# An antibody Fv against a bacterial DUF2769 domain-containing protein

The target is a bacterial DUF2769 domain-containing protein: MAVKPIPFNTETVMKCQCTKCPVQADSACVKGKMSGMKAAMMKNPLQKEDVPGMYCSTGRATCGDTDFSKMCICMTCPIWEEYKLAEGKPMGYFCRDGASM

The starting Fv, with its heavy (HC) and light (LC) chains each numbered sequentially: VH: EVQLVESGGGLVQPGRSLRLSCTASGFTIGEYYMDWVRQAPGKGLEWVAEIAPDNFAGHTEYAESVKGRFTISRDDSKSIVYLQMNSLRTEDTALYYCTRELLIDLLTSHSVVMDVWGKGTTVTVSS VL: DIQMTQSPSSVSASVGDRVTITCRASQSIGSYLNWYQQKPGKAPKLLIYKASKLQSGVPSRFSGSGSGTDFTLTISSLQPEDFASYFCQQVSIAPTTFGGGTKVEME

Predicted structure:
């Protein structure tokens, strides 16, 4: 069954591990967003386009220079356990495959 | 008690290097933005550098006046933030503060404060 | 960068006086302004954030007002422990910038 919705807010962004994910490690697009992260966190509401993470909530990444041949670390993220993402789909690579359902 | 204590300041000649340390207690430094802010004699405060929380991969930013010469880093296990200062110039003479940034009012409108400061450590760059 | 012009640079006052300190930003910063107090040889201390919100543990004689470009810190009745330097900080536009400070000293 569907578990509770994954909110997109400053609290969940602070738990997200996507910024450490090998899939994003060599992306210049992601590095650019990282430079603006503090300003992005000040917006209310947050804009998903500003945040290089939370793809389990917001859908596929908008940065086009990520490397999906690299290992996904979604299962090590606190959000994975808290929102029981193992019970939904996809089973990782939310940045490629879209938000958890 | 939350506390920041800077050390490592001193008198150095132009072109030399110096490393400042900021020892934190009462909190986990990797959960916050940590900053260096300086005040030259007779001048106002100038932001120098920041290092992001661990969840933002420790991303760093620098003031244009120090970019390429200064490096902020941290050792989470020792609870120390560092400022490595290379190619020092006389205009780097200042009292250097370590600060913690806090994102405040997360549920309504968001802002940032420097809620914890050290007392500073003095760097004098002189021939 | 946003220039923060703080005035006056110093003020002589007596216990019980009302003291007003101003900051002006070179362009609009909304309400993204903080005020700090610093006594000689001590760490700076946050007083007010978001122009007017009082930090926990700060006496109610301190208040802040303003938005856009013009901001005011007011001490309604100066106490002996309030002799210190005060400075503002804008956090709207990177890099964060500070006012030049105001020293409040005994008359």
């Amino acid at each position: 069954m569907a578990v509770k919705p994954i909110p997109f807010n400053t609290e969940t962004v602070m738990k997200c591990q996507c910024t450490k994910c090998p899939v994003q490690a060599d992306s210049a697009c992601v590095k650019g967003k990282m430079s603006g992260m503090k300003a992005a966190m000040m917006k209310n509401p947050l804009q998903k386009e500003d945040v290089p993470g939370m793809y389990c909530s917001t859908g596929r990444a908008t940065c086009g220079d990520t490397d999906f041949s690299k290992m996904c670390i979604c299962m090590t993220c606190p959000i994975w356990e808290e929102y029981k993402l193992a019970e939904g789909k996809p089973m990782g690579y939310f940045c490629r495959d879209g938000a958890s359902m | 008690e939350v506390q920041l204590v800077e050390s490592g300041g001193g008198l150095v000649q132009p072109g030399r290097s110096l490393r400042l340390s900021c020892t934190a207690s009462g909190f986990t430094i990797g959960e916050y933005y940590m900053d260096w802010v300086r005040q030259a004699p007779g001048k106002g405060l100038e932001w120098v550098a920041e290092i992001a929380p661990d969840n933002f991969a420790g991303h760093t930013e620098y003031a244009e006046s120090v970019k390429g010469r200064f490096t902020i880093s941290r050792d989470d296990s020792k609870s120390i933030v560092y400022l490595q200062m290379n190619s020092l110039r006389t205009e780097d003479t200042a009292l250097y503060y370590c600060t913690r940034e806090l994102l405040i009012d997360l549920l309504t409108s968001h802002s940032v404060v420097m809620d914890v400061w050290g007392k500073g450590t003095t760097v004098t760059v002189s021939s | 960068d946003i220039q923060m012009t703080q005035s006056p640079s110093s003020v002589s006052a007596s216990v019980g006086d009302r003291v007003t300190i101003t900051c002006r930003a070179s362009q609009s910063i909304g309400s993204y302004l903080n005020w700090y107090q610093q006594k000689p040889g001590k760490a700076p201390k946050l007083l007010i954030y978001k122009a007017s919100k009082l930090q926990s543990g700060v006496p109610s004689r301190f208040s802040g007002s303003g938005s856009g470009t013009d901001f005011t810190l007011t001490i309604s009745s100066l106490q002996p422990e309030d002799f210190a330097s005060y400075f503002c900080q804008q956090v709207s536009i990177a890099p964060t910038t500070f006012g030049g400070g105001t020293k409040v000293e005994m008359e």

All structures and effects here are computed, so each verdict rests on a prediction and not on an assay.

## Heavy-chain loops against the target's helices

The first variant combines HC p.Pro53Ser in CDR-H2 with HC p.Leu106Glu in CDR-H3. Its predicted interaction with the target suffers. In the template, meaning the best design so far, HC Pro53 only grazes target Met14, and HC Leu106 has no settled partner. The variant cannot be placed reliably on the target, so there are no new contacts to compare. Losing proline's rigidity may loosen CDR-H2, or the added charge may be unwelcome. The starting design remains the template.

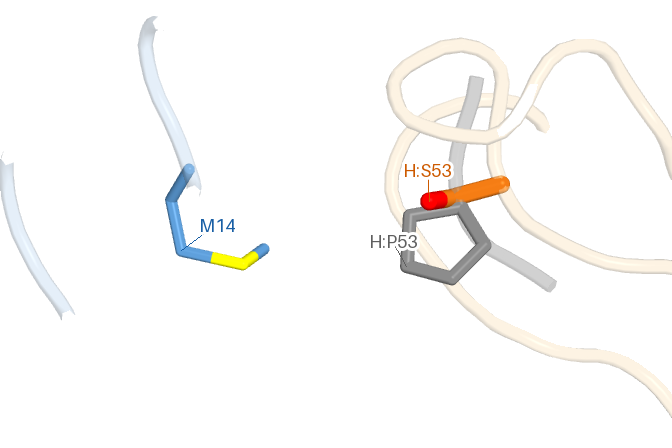
HC p.Pro53Ser beside target Met14, with the old side chain in gray, the new one in orange and the target in blue. In every panel, a dashed line is a polar contact in that particular model; a bond that most other predictions lack is treated as absent in the text.

Next come HC p.Tyr33Phe in CDR-H1 and HC p.Val112Ile in CDR-H3. I'd call this pair a predicted loser for binding, and it is dropped. Phenylalanine rests against target Lys38 as tyrosine does, while isoleucine keeps valine's contact with target Met42 and also reaches Lys38. These contacts do not explain the decline. Even conservative changes, here one hydroxyl removed and one carbon added, can carry a cost.

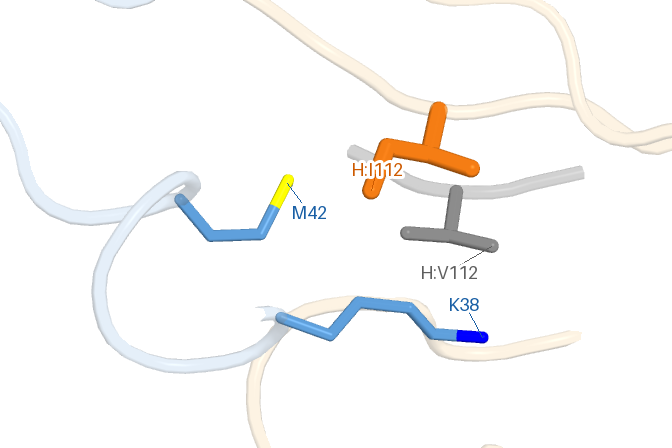
HC p.Val112Ile with target Lys38 and Met42.

The variant with HC p.Leu103Asn and HC p.Leu106Thr, both in CDR-H3, is classified as affinity-reducing in the prediction. In the template, HC Leu103 lightly brushes target Thr10, Met41 and Met42, while HC Leu106 makes no consistent contact. No dependable arrangement emerges for the variant. A polar amide may suit that methionine-rich patch less well than leucine, although either replacement could be responsible. Neither is kept.

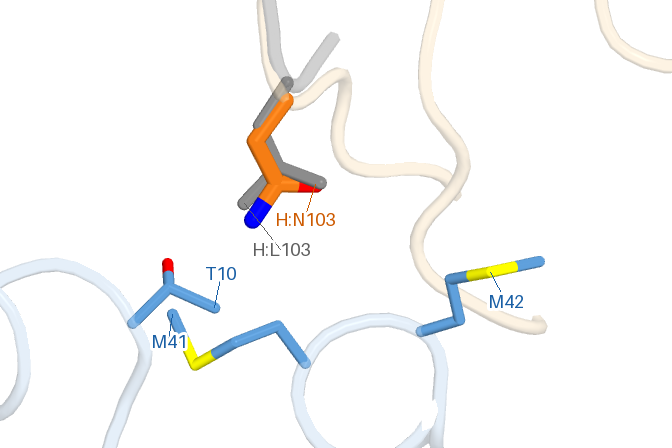
HC p.Leu103Asn with target Thr10, Met41 and Met42.

## Aromatic side chains and their neighbours

With HC p.Tyr33Asp and, in CDR-L1, LC p.Tyr32Trp, the binder is expected to bind much less strongly. The template's HC Tyr33 lies against target Lys38, and LC Tyr32 against target Met42; how the variant would sit is uncertain. Aspartate near lysine can look attractive, but that lysine already forms salt bridges with HC Glu50 and HC Glu101. Another acid may crowd like charges together while removing a ring that covers the lysine. The bulkier light-chain tryptophan could also contribute, and the template stays as it is.

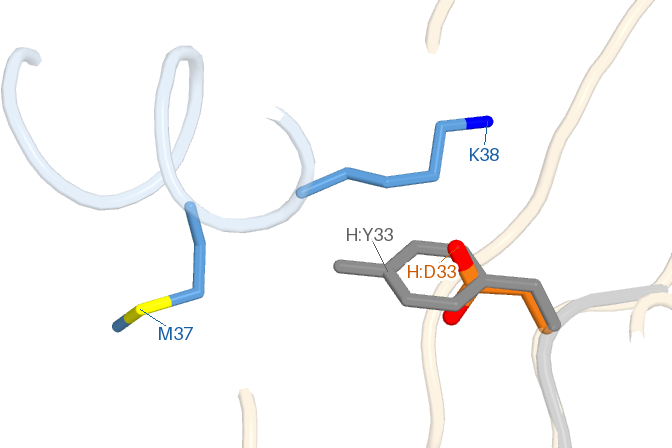
HC p.Tyr33Asp, laid onto the template's pose, with target Met37 and Lys38.

Another variant pairs HC p.Glu31Met in CDR-H1 with HC p.Phe56His in CDR-H2. The modelled interaction suffers badly, and both are discarded. HC Glu31 merely skims target Met14, but HC Phe56 nestles among target Val13, Met14, Met34, Met37 and Met41. Flexible, nonpolar methionines mould well around a phenyl ring, and histidine is smaller and more polar. That mismatch is the likelier cause, though the variant yields no trustworthy complex in which to check it.

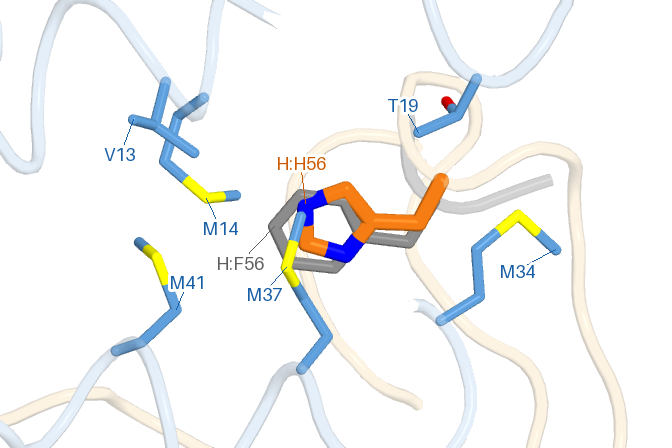
HC p.Phe56His among target Val13, Met14, Thr19, Met34, Met37 and Met41.

I'd call HC p.Asn55Val in CDR-H2, together with HC p.Val112Asp, neutral for predicted binding. Valine at HC 55 gives up asparagine's hydrogen bonds to target Gln17 and the Met14 backbone, but retains the packing against Met14 and a backbone hydrogen bond to Thr19. Aspartate at HC 112 exchanges contact with target Met42 for a salt bridge to Lys38, and HC Ala57 settles against target Thr19. Gains and losses may cancel. The template is unchanged.

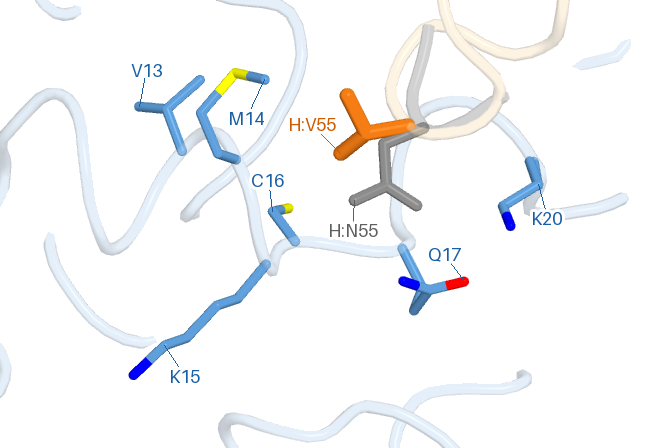
HC p.Asn55Val with target Val13, Met14, Lys15, Cys16, Gln17 and Lys20.

For the variant carrying HC p.Tyr33Trp and, in CDR-H2, HC p.Gly58Ser, the computed classification is affinity-enhancing. Tryptophan takes over tyrosine's contact with target Lys38, and neither glycine nor serine at HC 58 steadily engages the target. Elsewhere, the HC Leu107 backbone gains a hydrogen bond to target Asn44. The broader indole ring plausibly covers more of the lysine's hydrocarbon stem, though serine could help by restraining its loop. Both replacements enter the template.

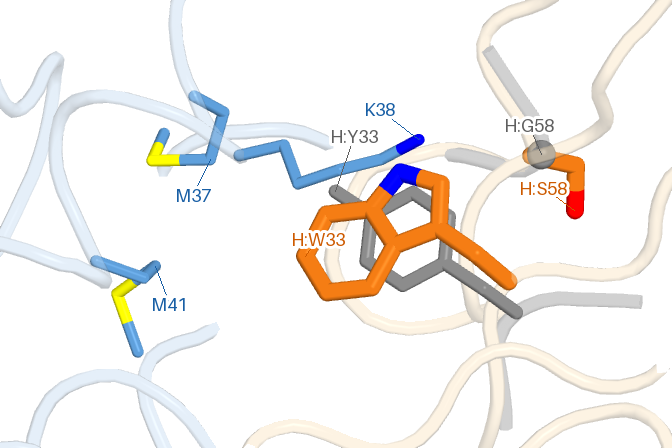
HC p.Tyr33Trp and HC p.Gly58Ser with target Met37, Lys38 and Met41.

## The rim near target Asn44, Thr19 and Thr10

If CDR-H3 receives HC p.Leu106Gly and HC p.Leu107Thr, the binder is predicted to bind about as strongly as before. HC 106 goes from a glancing touch on target Asn44 to a backbone hydrogen bond with it, and HC 107 keeps its own backbone bond to that residue. Main-chain bonds need no particular side chain, which may explain the tolerance. The pair is not adopted.

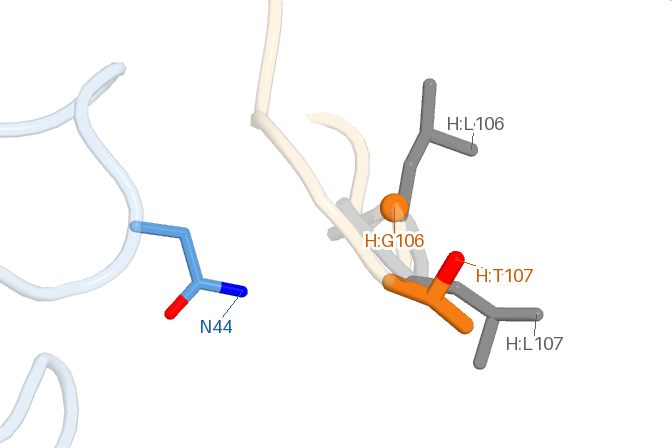
HC p.Leu106Gly and HC p.Leu107Thr with target Asn44.

With HC p.Glu31Ser and, in CDR-L3, LC p.Ala94Ser, the computed interaction is essentially unaffected. Serine at HC 31 loses glutamate's faint contact with target Met14, and LC 94 has no regular partner before or after. Both positions seem peripheral enough to accept a small polar residue. The template stands.

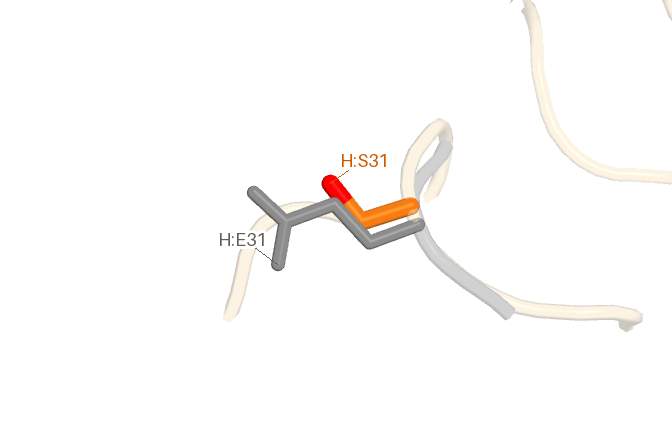
HC p.Glu31Ser, with no target residue near enough to be drawn.

The next variant joins HC p.Ala57Gly in CDR-H2 to HC p.Thr108Arg in CDR-H3. I'd call it neutral for modelled binding. Alanine leans on target Thr19, whereas glycine only brushes Met34. At HC 108, a marginal contact with target Asn44 becomes a backbone hydrogen bond. The changes spread: HC Asn55 gains a hydrogen bond to target Lys20, HC Phe56 loses its packing with target Met34 and Met41, and HC His59 loses its hydrogen bond to target Ser35. This looks like an even trade, and it is not carried forward.

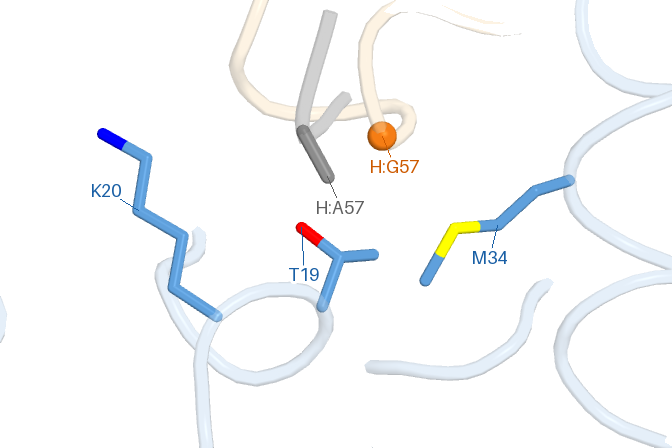
HC p.Ala57Gly with target Thr19, Lys20 and Met34.

HC p.Glu31Ser returns, now with HC p.Asp105Leu in CDR-H3, and the prediction classes this variant as affinity-enhancing. Serine, like glutamate, hardly reaches target Met14. Leucine, however, packs against target Thr10, where aspartate has no stable contact. In CDR-H2, HC Asp54 adds packing against target Lys20, and HC Asn55 adds hydrogen bonds to the backbone of target Val13 and Cys16. Since the serine also appears in a neutral pair, leucine is the likelier contributor, perhaps by meeting threonine's methyl group, but it is not tested alone. Both replacements join the template.

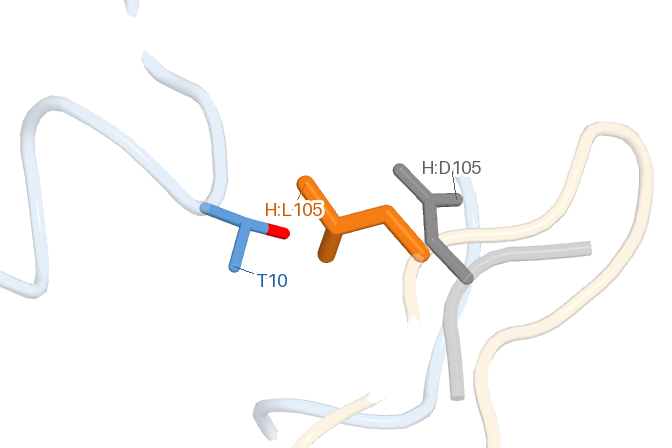
HC p.Asp105Leu with target Thr10.

## Target Lys38, Lys20 and the surrounding surface

Edited by HC p.Glu50Arg in CDR-H2 and HC p.Val112Tyr, the binder is expected to bind far less strongly. In the template, HC Glu50 forms a salt bridge with target Lys38, and HC Val112 fits against target Lys38 and Met42. The variant finds no convincing position on the target. Arginine probably turns attraction into repulsion, and tyrosine may be too large for valine's space. The two effects cannot be separated, and both replacements are rejected.

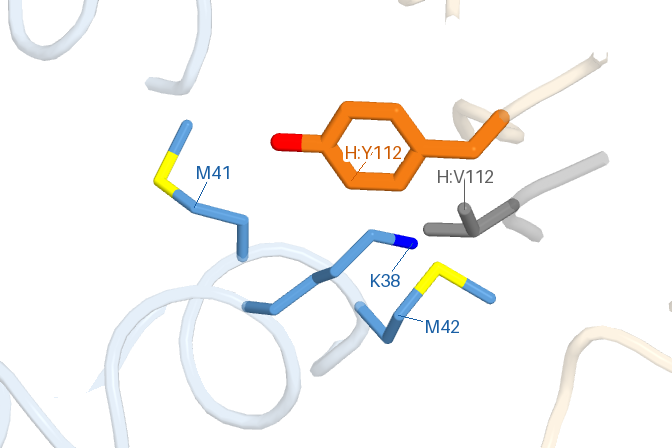
HC p.Val112Tyr with target Lys38, Met41 and Met42.

For HC p.Leu105Lys with HC p.Leu107Thr, the predicted interaction is about the same as the template's. Lysine still lies against target Thr10, and threonine preserves the backbone hydrogen bond to target Asn44. HC Asp54 loses its packing against target Lys20, and HC His110 a hydrogen bond to target Thr10, at no evident net cost. Lysine's long hydrocarbon stem may stand in for leucine in a way that short aspartate cannot. The template keeps its leucines.

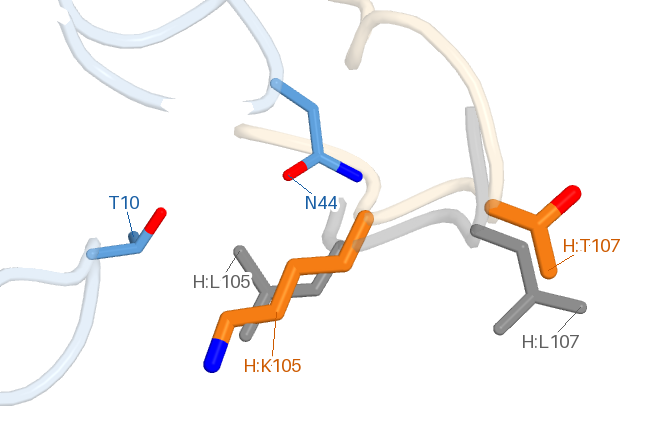
HC p.Leu105Lys and HC p.Leu107Thr with target Thr10 and Asn44.

Now HC p.Ala57Asp accompanies LC p.Val91Ile in CDR-L3. I'd call this pair a predicted winner for binding, and it becomes the template. Alanine at this stage only skirts target Thr19 and Lys20; aspartate packs against both and makes a backbone hydrogen bond to Thr19. The nearby lysine may favor an acid, although no salt bridge from HC Asp57 appears. LC 91 stays at the fringe of target Met42 with either side chain. HC Pro53 and HC Asn55 gain packing against target Met14, while HC Asp54 loses its packing with target Lys20 and HC His110 its hydrogen bond to target Thr10. The contacts point toward the aspartate without excluding a role for isoleucine.

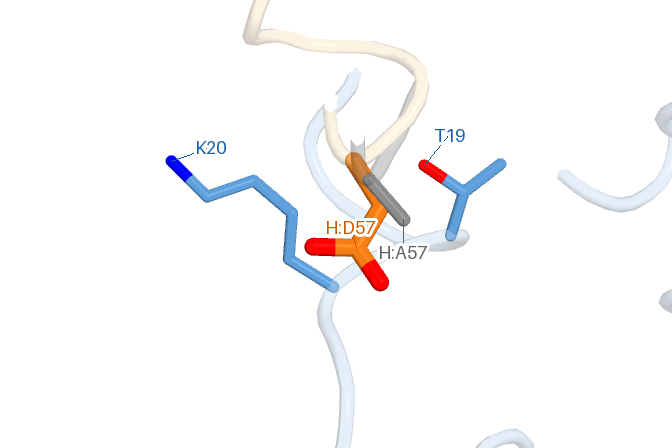
HC p.Ala57Asp with target Thr19 and Lys20.

The variant with HC p.Trp33Tyr and, in CDR-H3, HC p.Ser109Ala is computed to be strongly affinity-reducing. Tryptophan in this template spans target Met37 and Lys38, whereas tyrosine reaches only Lys38. HC 109 scarcely meets target Met42 and Asn44 as either serine or alanine. HC Phe56 gains contact with target Met41, but hydrogen bonds disappear between HC Asn55 and the target Cys16 backbone, and between the HC Thr108 backbone and target Asn44. The result fits the earlier suggestion that the larger ring matters, though serine might also help shape CDR-H3. Neither replacement is retained.

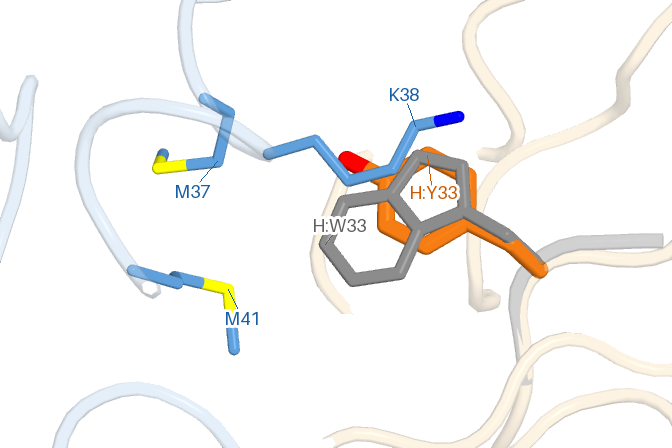
HC p.Trp33Tyr with target Met37, Lys38 and Met41.

## The interface as a whole

The best design carries HC p.Glu31Ser, HC p.Tyr33Trp, HC p.Ala57Asp, HC p.Gly58Ser, HC p.Asp105Leu and LC p.Val91Ile. It is predicted to bind far better than the starting design, with a confidently modelled interface.

Its sequence is: VH: EVQLVESGGGLVQPGRSLRLSCTASGFTIGSYWMDWVRQAPGKGLEWVAEIAPDNFDSHTEYAESVKGRFTISRDDSKSIVYLQMNSLRTEDTALYYCTRELLILLLTSHSVVMDVWGKGTTVTVSS VL: DIQMTQSPSSVSASVGDRVTITCRASQSIGSYLNWYQQKPGKAPKLLIYKASKLQSGVPSRFSGSGSGTDFTLTISSLQPEDFASYFCQQISIAPTTFGGGTKVEME

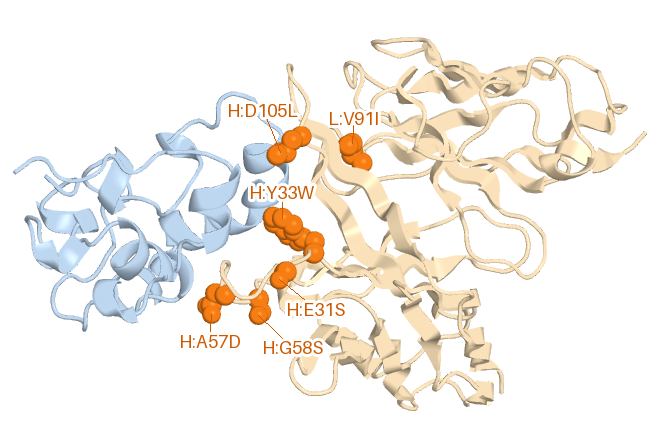
The whole final complex, with the target in pale blue, the binder in pale orange and side chains that differ from the start as orange spheres.

The predictions favor a binder whose heavy chain surrounds target Lys38, with tryptophan at HC 33, glutamates at HC 50 and HC 101, and a compact residue at HC 112. The target's methionines are met by rings and nonpolar side chains, notably HC Phe56, supported by HC Leu103, HC His110 and LC Tyr32. Near target Thr19 and Lys20, the favored design has aspartates at HC 54 and HC 57, with HC Asn55 bonding to the neighbouring target backbone. Target Thr10 appears to suit a side chain with some hydrocarbon length at HC 105. HC 106 to 108 hold target Asn44 through their backbone and tolerate several side-chain changes.

Although each comes from a paired replacement, the changes the predictions most discourage are a positive charge at HC 50, a smaller or acidic residue at HC 33, extra bulk at HC 112, and more polar residues at HC 56 or HC 103.